# Designing an antibody Fv against archaeal elongation factor 1-beta

The target is elongation factor 1-beta from Archaea.

Target sequence: MGITAVKMKLMPSSPEIDLDQIKEKSKELIEKNNGKNCNFEEEPIAFGLKAIIISFAWPEKQELEPLEKELKEIEDVSSVELIDIRRAFG

Starting heavy and light chains, each numbered sequentially: VH: EVQLVQSGAEVKKPGESLKISCKGSGYSFTKHPIGWVRQMPGEGLEWLGIIVPYNGETKYSPSFQGQVTISVDKSINTAYLHWSSLKASDTAMYFCARVVLPKTDTPHPVFKLDPWGQGTLVTVSS VL: EIQMTQSPSTLSASVGDRVTITCRASQSISNNLAWYQQKPGKAPKLLIYKASTLHSGVPSRFSASGSGTEFTLTISGLQPDDFATYYCQQSYNYQFAFGQGTKVEIK

Predicted starting complex, target first:
């Protein structure tokens, strides 16, 4: 089964939000849908906000839209952007 | 009810200092930046700059860098616009507005200004 | 720095008219555009954000569209309360700027 490498950018709704809680919820949602190898980075943006960059492996033929909708529903998340998607060979 | 209430009108002479205020109520003041907007008599809206009450960070429009100081006292939910030495060209209506990053179904963050304060008229004349 | 240009600068119309205001950006701002209404002596009020989303409590006769560099605000069935000045405002890449405004006057 092929693997897709995915990066998503999540914006919190305010600068005082605990990013670790968002990371934990995101990891749970990704893993629930057969995603694996979650890695997180923080990117300072503006106005005290830090974006969360999530990198993970996703089943190649599985749609991302359901995951995107679930991530957008996280209370402290204002937006979700798909910033990179790449297929692995094999 | 979310409100921003600004201090009253000011009549000043050139060279005087002035600090006008914008007090927020009905929401968590530290969750949202406050923006300042100038409107000169008979003219449009001009962005001055923004302050983040949570950490005090400011970002000014390049045209206004060094012209005014934006500050906040988060213990009383109040943002300020401060001139150390007023000029006649500072005569204008000044608005504060709450900067909101709403939840969105689009891939990019968007912003809105809601609500606005009622405005503070500053008149500087010799 | 992104320049925002509105057209027309002034618009004369009658109650019941359909009016359209255009806002153009000097580079793409995606959907990072809001529209505000201002009456003389009053603070601006939010009408539209995210290019086309109606703010809570705004009458359905207001609508907006566009993305990238060209945006429109439309008032279908102009009412007496709609005679005001309208501003677009971009917030792309965490920077803020207003268009110069469009005054809607009674014919």

All structures and binding effects described here are computed, and none has been measured in the laboratory.

## CDR-H3 and CDR-H1

Round 1 makes the substitution heavy L101F in CDR-H3, where the leucine rests against target S78. The change is predicted to be tolerated, with no clear gain, so the starting design remains the parent. The phenylalanine lies against target S13, F47 and L49, suggesting that there is room for a ring but little reward for it.

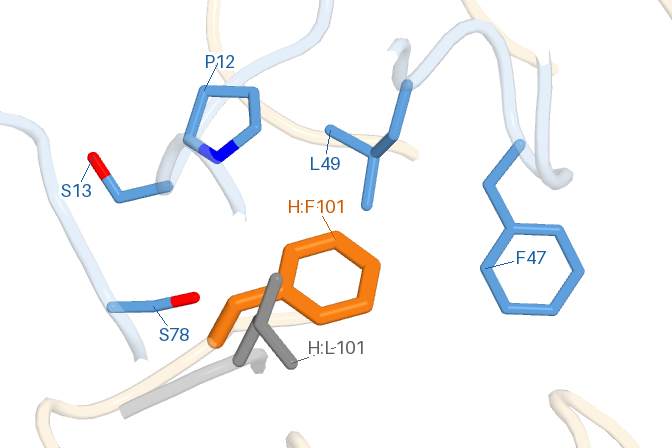
Heavy L101F near target S13, F47, L49 and S78, with the old side chain gray, the new one orange and target residues blue. Throughout, dashed lines are the polar contacts of just the one model drawn; some don't hold up in repeat predictions, and the text doesn't count them.

Round 2 tries heavy D105F, replacing a CDR-H3 aspartate whose backbone hydrogen-bonds to target K72. This is predicted to be severely damaging. The variant cannot be placed reliably on the target, perhaps because a bulky ring disturbs a loop suited to a small, charged residue.

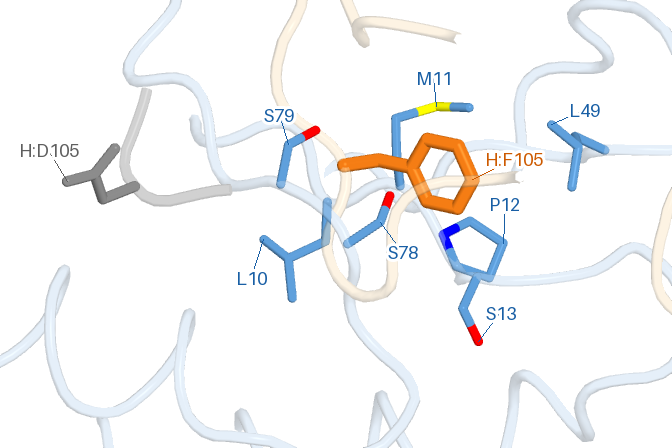
Heavy D105F, laid onto the parent's pose, near target M11, P12, S13, S78 and S79.

In round 3, heavy K31I alters a CDR-H1 lysine that touches target S14 and E16. The modelled interaction gets weaker, and the binding position is again uncertain. A positive, flexible side chain probably suits this polar, acidic edge better than a branched hydrocarbon does.

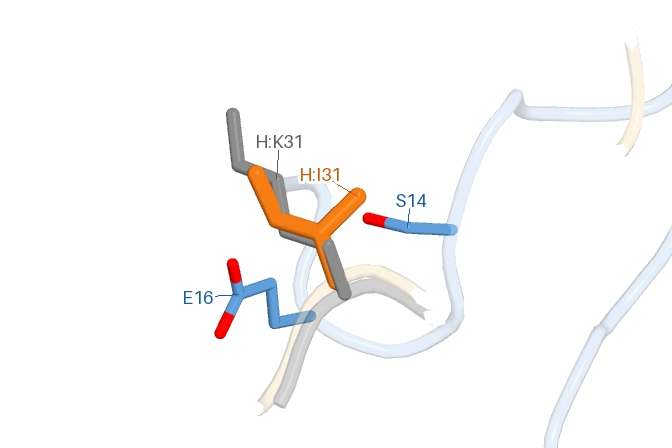
Heavy K31I beside target S14 and E16.

## Around target F47

Round 4 introduces heavy P33Y in CDR-H1, where the proline only grazes target F47. The substitution is predicted to improve binding and joins the parent. The tyrosine lies against both target P15 and F47, plausibly filling space that proline leaves empty. Heavy K59 now also reaches F47, while heavy K31 trades its contact with target E16 for a backbone hydrogen bond to target S14.

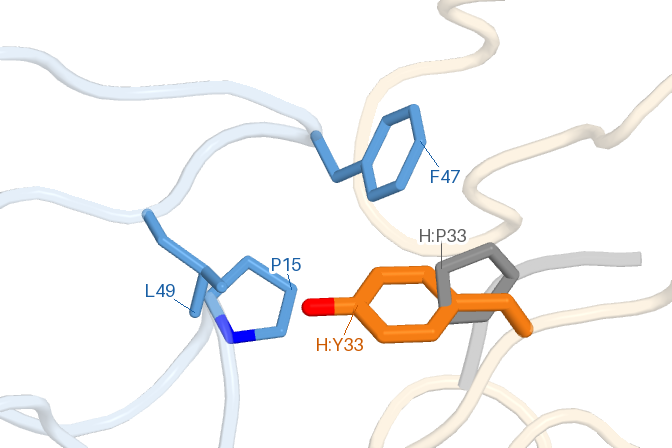
Heavy P33Y with target P15, F47 and L49.

Round 5 turns to CDR-H2 with heavy I50F, at a residue already in contact with target F47. This is predicted to be advantageous and is carried forward. The phenylalanine keeps the same partner, which it may cover better as a ring. Heavy Y33 gains a hydrogen bond to the F47 backbone, and heavy K31 regains target E16 and forms a salt bridge with target D76. Some CDR-H3 contacts are lost, so the benefit may reflect a wider readjustment.

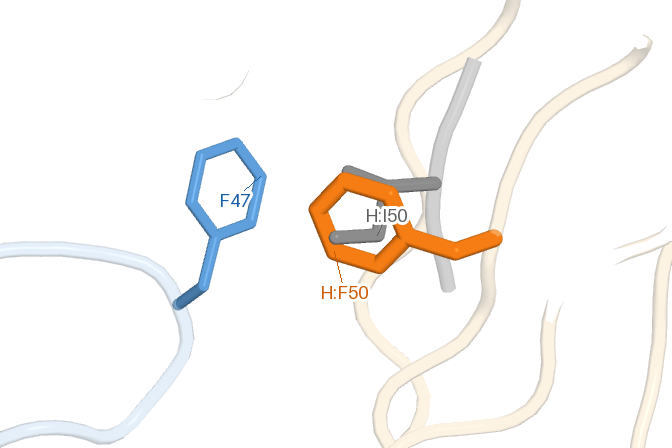
Heavy I50F next to target F47.

## The surrounding loops

Round 6 tests heavy K31R. The lysine now contacts target E16, bonds through its backbone to target S14 and pairs with target D76. Predicted binding is essentially unchanged, and the parent keeps lysine. Arginine preserves these interactions and adds a hydrogen bond to the E16 backbone, though heavy T104 loses its bond to target K72. Either positive side chain appears to serve.

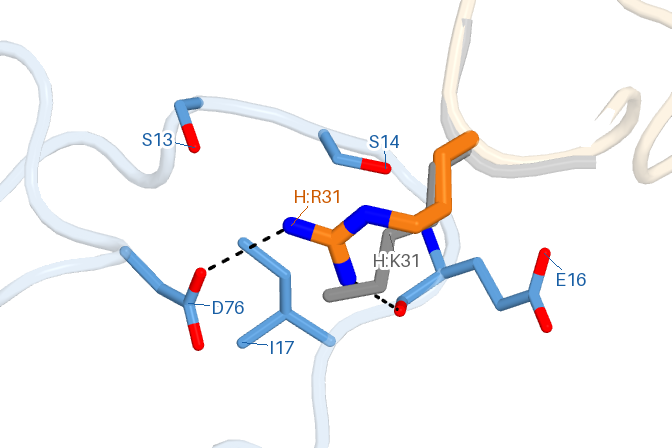
Heavy K31R among target S14, E16 and D76.

Round 7 makes heavy D105I, at an aspartate that in this parent forms a salt bridge with target K72. The modelled interaction gets much weaker. The binder shifts, bringing the isoleucine against target S13 and L49 with a backbone hydrogen bond to target S78, and heavy K31 loses its bonds to target S14 and D76. As with phenylalanine, new hydrophobic surface seems a poor exchange for the aspartate.

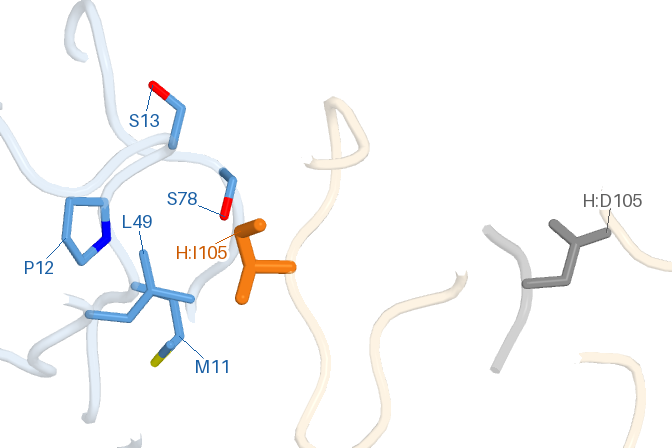
Heavy D105I, with the parent laid onto the new pose, near target S13, L49 and S78.

In round 8, heavy E57Q replaces a CDR-H2 glutamate that touches target F47 and hydrogen-bonds to the backbone of target G48. The substitution is predicted to impair binding. Glutamine retains the F47 contact but loses the bond, and heavy V52 leaves target P15. A charged carboxylate may be a better partner for the backbone here than a neutral amide.

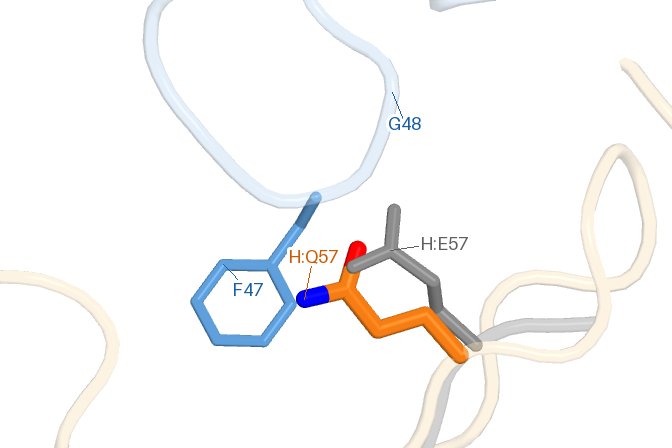
Heavy E57Q beside target F47 and G48.

Round 9 moves to CDR-L3 with light Y94F, where the tyrosine lies across target A46, F47 and L49. The model predicts that this is tolerated without benefit, so tyrosine stays. Phenylalanine holds the same contacts and adds target I45, although heavy K31 loses its salt bridge. On this nonpolar patch, the hydroxyl appears dispensable.

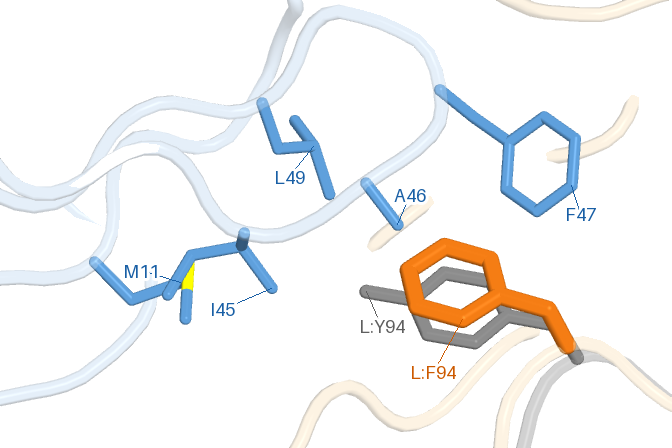
Light Y94F with target I45, A46, F47 and L49.

## The K72 to S78 segment of the target

Round 10 examines heavy K103I. This CDR-H3 lysine hydrogen-bonds to the backbone of target K72, I74 and V77, where a helix gives way to a loop. The predicted damage is large. Isoleucine finds no lasting partner, and heavy K31 and Y33 lose contacts too. The lysine's amino group probably anchors the loop among backbone carbonyls, which a hydrocarbon cannot do.

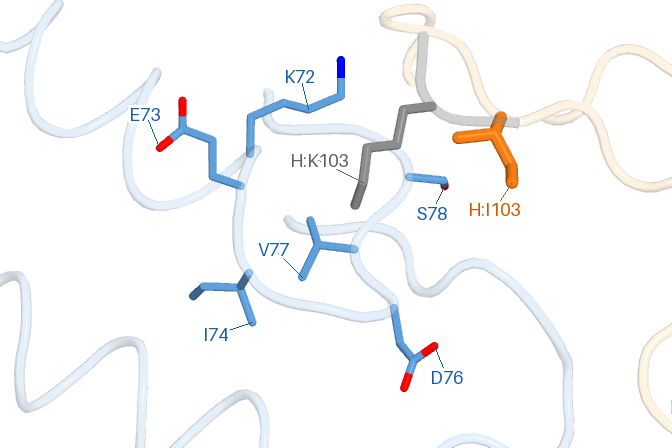
Heavy K103I near target K72, I74 and V77.

Round 11 changes the neighbour with heavy T104I. The threonine's backbone hydrogen-bonds to target K72 and to the backbone of target S78. Binding is predicted to be greatly impaired, and no dependable arrangement of the complex emerges. Isoleucine could in principle make the same backbone bonds, so the contacts do not explain the loss; threonine's size or hydroxyl may help shape the loop.

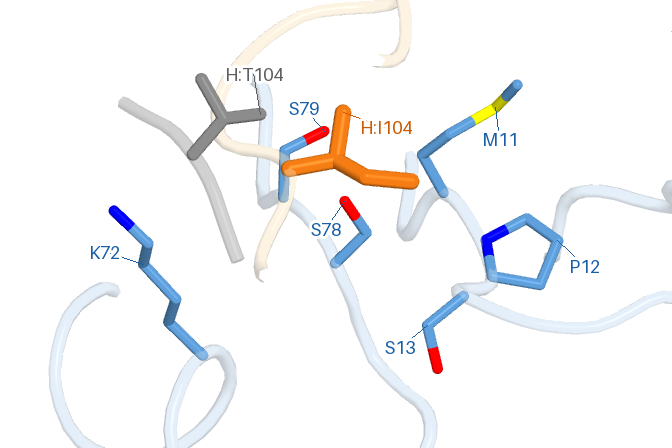
Heavy T104I, laid onto the parent's pose, near target K72, S78 and S79.

Round 12 applies heavy K31I to the current parent, in which the lysine engages target S14, E16 and D76. This time the modelled interaction becomes far weaker. Only the E16 contact survives at this position, and heavy V52, E57 and T104 also lose contacts. The penalty may exceed that of round 3 because there is now a salt bridge to lose.

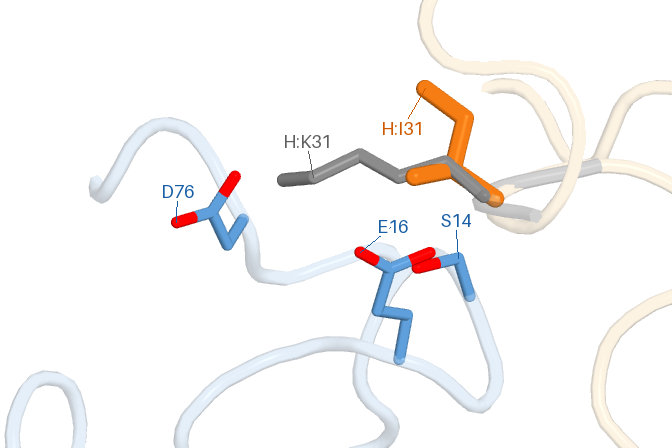
Heavy K31I with target S14, E16 and D76.

Round 13 tries heavy K103S at the lysine bonded to the backbone of target K72, I74 and V77. The substitution is predicted to be highly damaging. Serine makes only a backbone hydrogen bond to target S78, and CDR-H1 again loses contacts. Polarity alone seems insufficient without lysine's reach and charge.

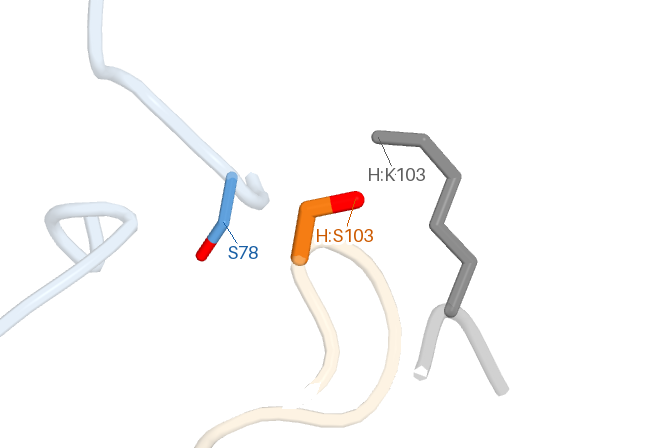
Heavy K103S, with the parent laid onto the new pose, beside target S78.

## Side chains of CDR-H3 and CDR-H2

Round 14 makes heavy L101I, at a leucine that now sits against target S13 and L49. The modelled interaction gets stronger, and this variant becomes the parent. Isoleucine touches the same residues, while heavy P102 loses a backbone hydrogen bond to target S78, so the contacts offer no explanation. Branching close to the backbone might steady the loop.

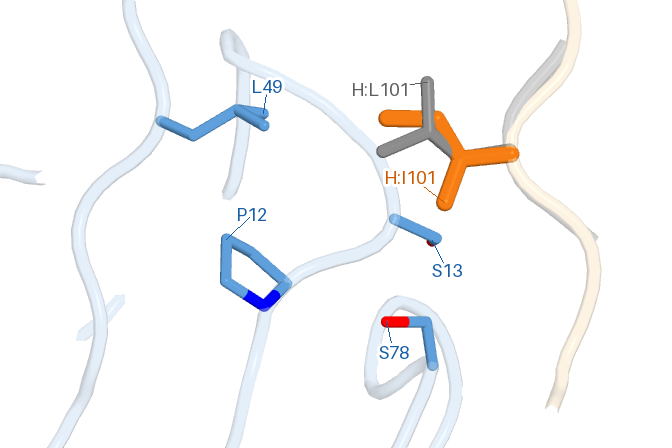
Heavy L101I near target S13, L49 and S78.

In round 15, heavy E57I replaces the glutamate, whose only contact in this parent is target F47. A large impairment of binding is predicted. Isoleucine still touches F47, but heavy K31 loses target E16 and D76. Glutamine also removes the negative charge, which suggests that the charge matters, perhaps indirectly by positioning CDR-H2.

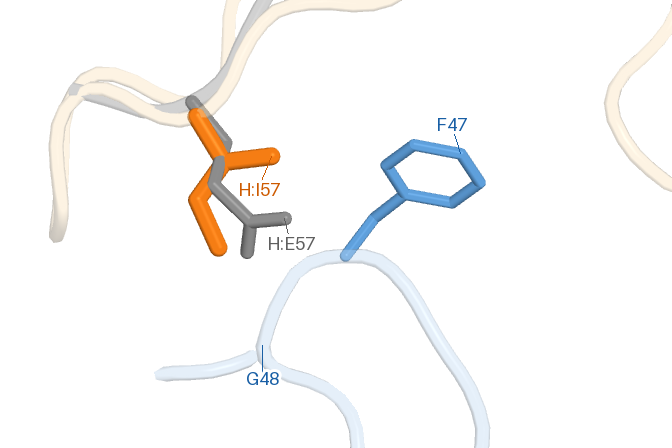
Heavy E57I beside target F47 and G48.

Round 16 tests heavy F50Y, adding a hydroxyl to the ring that meets target F47. The result is a much weaker modelled interaction. Tyrosine keeps that contact and hydrogen-bonds to the F47 backbone, but heavy E57 leaves F47 and heavy K31 loses its bonds to target S14 and D76. Accommodating the hydroxyl may pull the rest of the interface out of alignment, so an added hydrogen bond need not be a net gain.

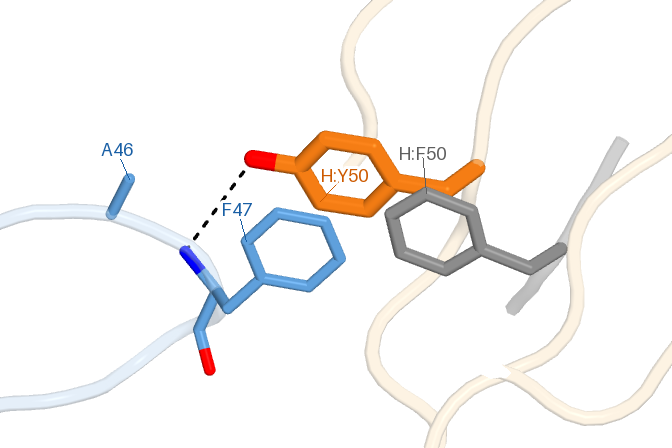
Heavy F50Y with target A46 and F47.

Round 17 makes heavy K103L, again at the lysine that bonds to the backbone of target K72, I74 and V77. It is predicted to be very damaging. Leucine rests on target S13 instead, and heavy Y33 and V52 lose target P15. Like isoleucine and serine, it lacks the long, charged side chain that this site seems to need.

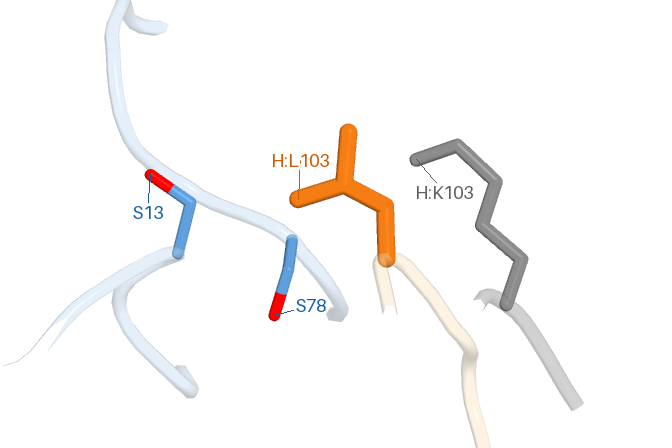
Heavy K103L, with the parent laid onto the new pose, near target S13 and S78.

## The assembled interface

The best design is the parent from round 14, carrying heavy P33Y, I50F and L101I. Its interface is modelled with confidence, and it is predicted to bind far better than the starting design.

Final sequences: VH: EVQLVQSGAEVKKPGESLKISCKGSGYSFTKHYIGWVRQMPGEGLEWLGFIVPYNGETKYSPSFQGQVTISVDKSINTAYLHWSSLKASDTAMYFCARVVIPKTDTPHPVFKLDPWGQGTLVTVSS VL: EIQMTQSPSTLSASVGDRVTITCRASQSISNNLAWYQQKPGKAPKLLIYKASTLHSGVPSRFSASGSGTEFTLTISGLQPDDFATYYCQQSYNYQFAFGQGTKVEIK

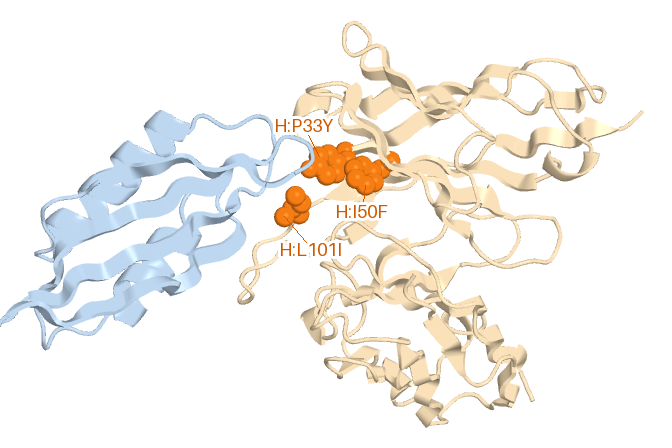
The whole final complex, with the target pale blue, the binder pale orange and side chains that differ from the start shown as orange spheres.

The predictions favor an aromatic enclosure for target F47: tyrosine at heavy 33, which also covers target P15, phenylalanine at heavy 50, and either of these at light 94. At heavy 101, beside target S13 and L49, they prefer isoleucine to leucine, while phenylalanine brings no gain. Heavy T30, V52 and Y54 contact target P15 or E16, but no alternatives are tested there.

Around this core, the predictions favor specific polar side chains. Heavy 31 calls for lysine or arginine facing target E16 and D76, and heavy 57 for glutamate. CDR-H3 does best with heavy K103 reaching the backbone of target K72, I74 and V77, heavy T104 pairing with target S78, and heavy D105 meeting the charge of target K72. The changes to avoid are hydrophobic replacements at these polar positions, loss of charge at heavy 57 or 103, and a hydroxyl on the ring at heavy 50.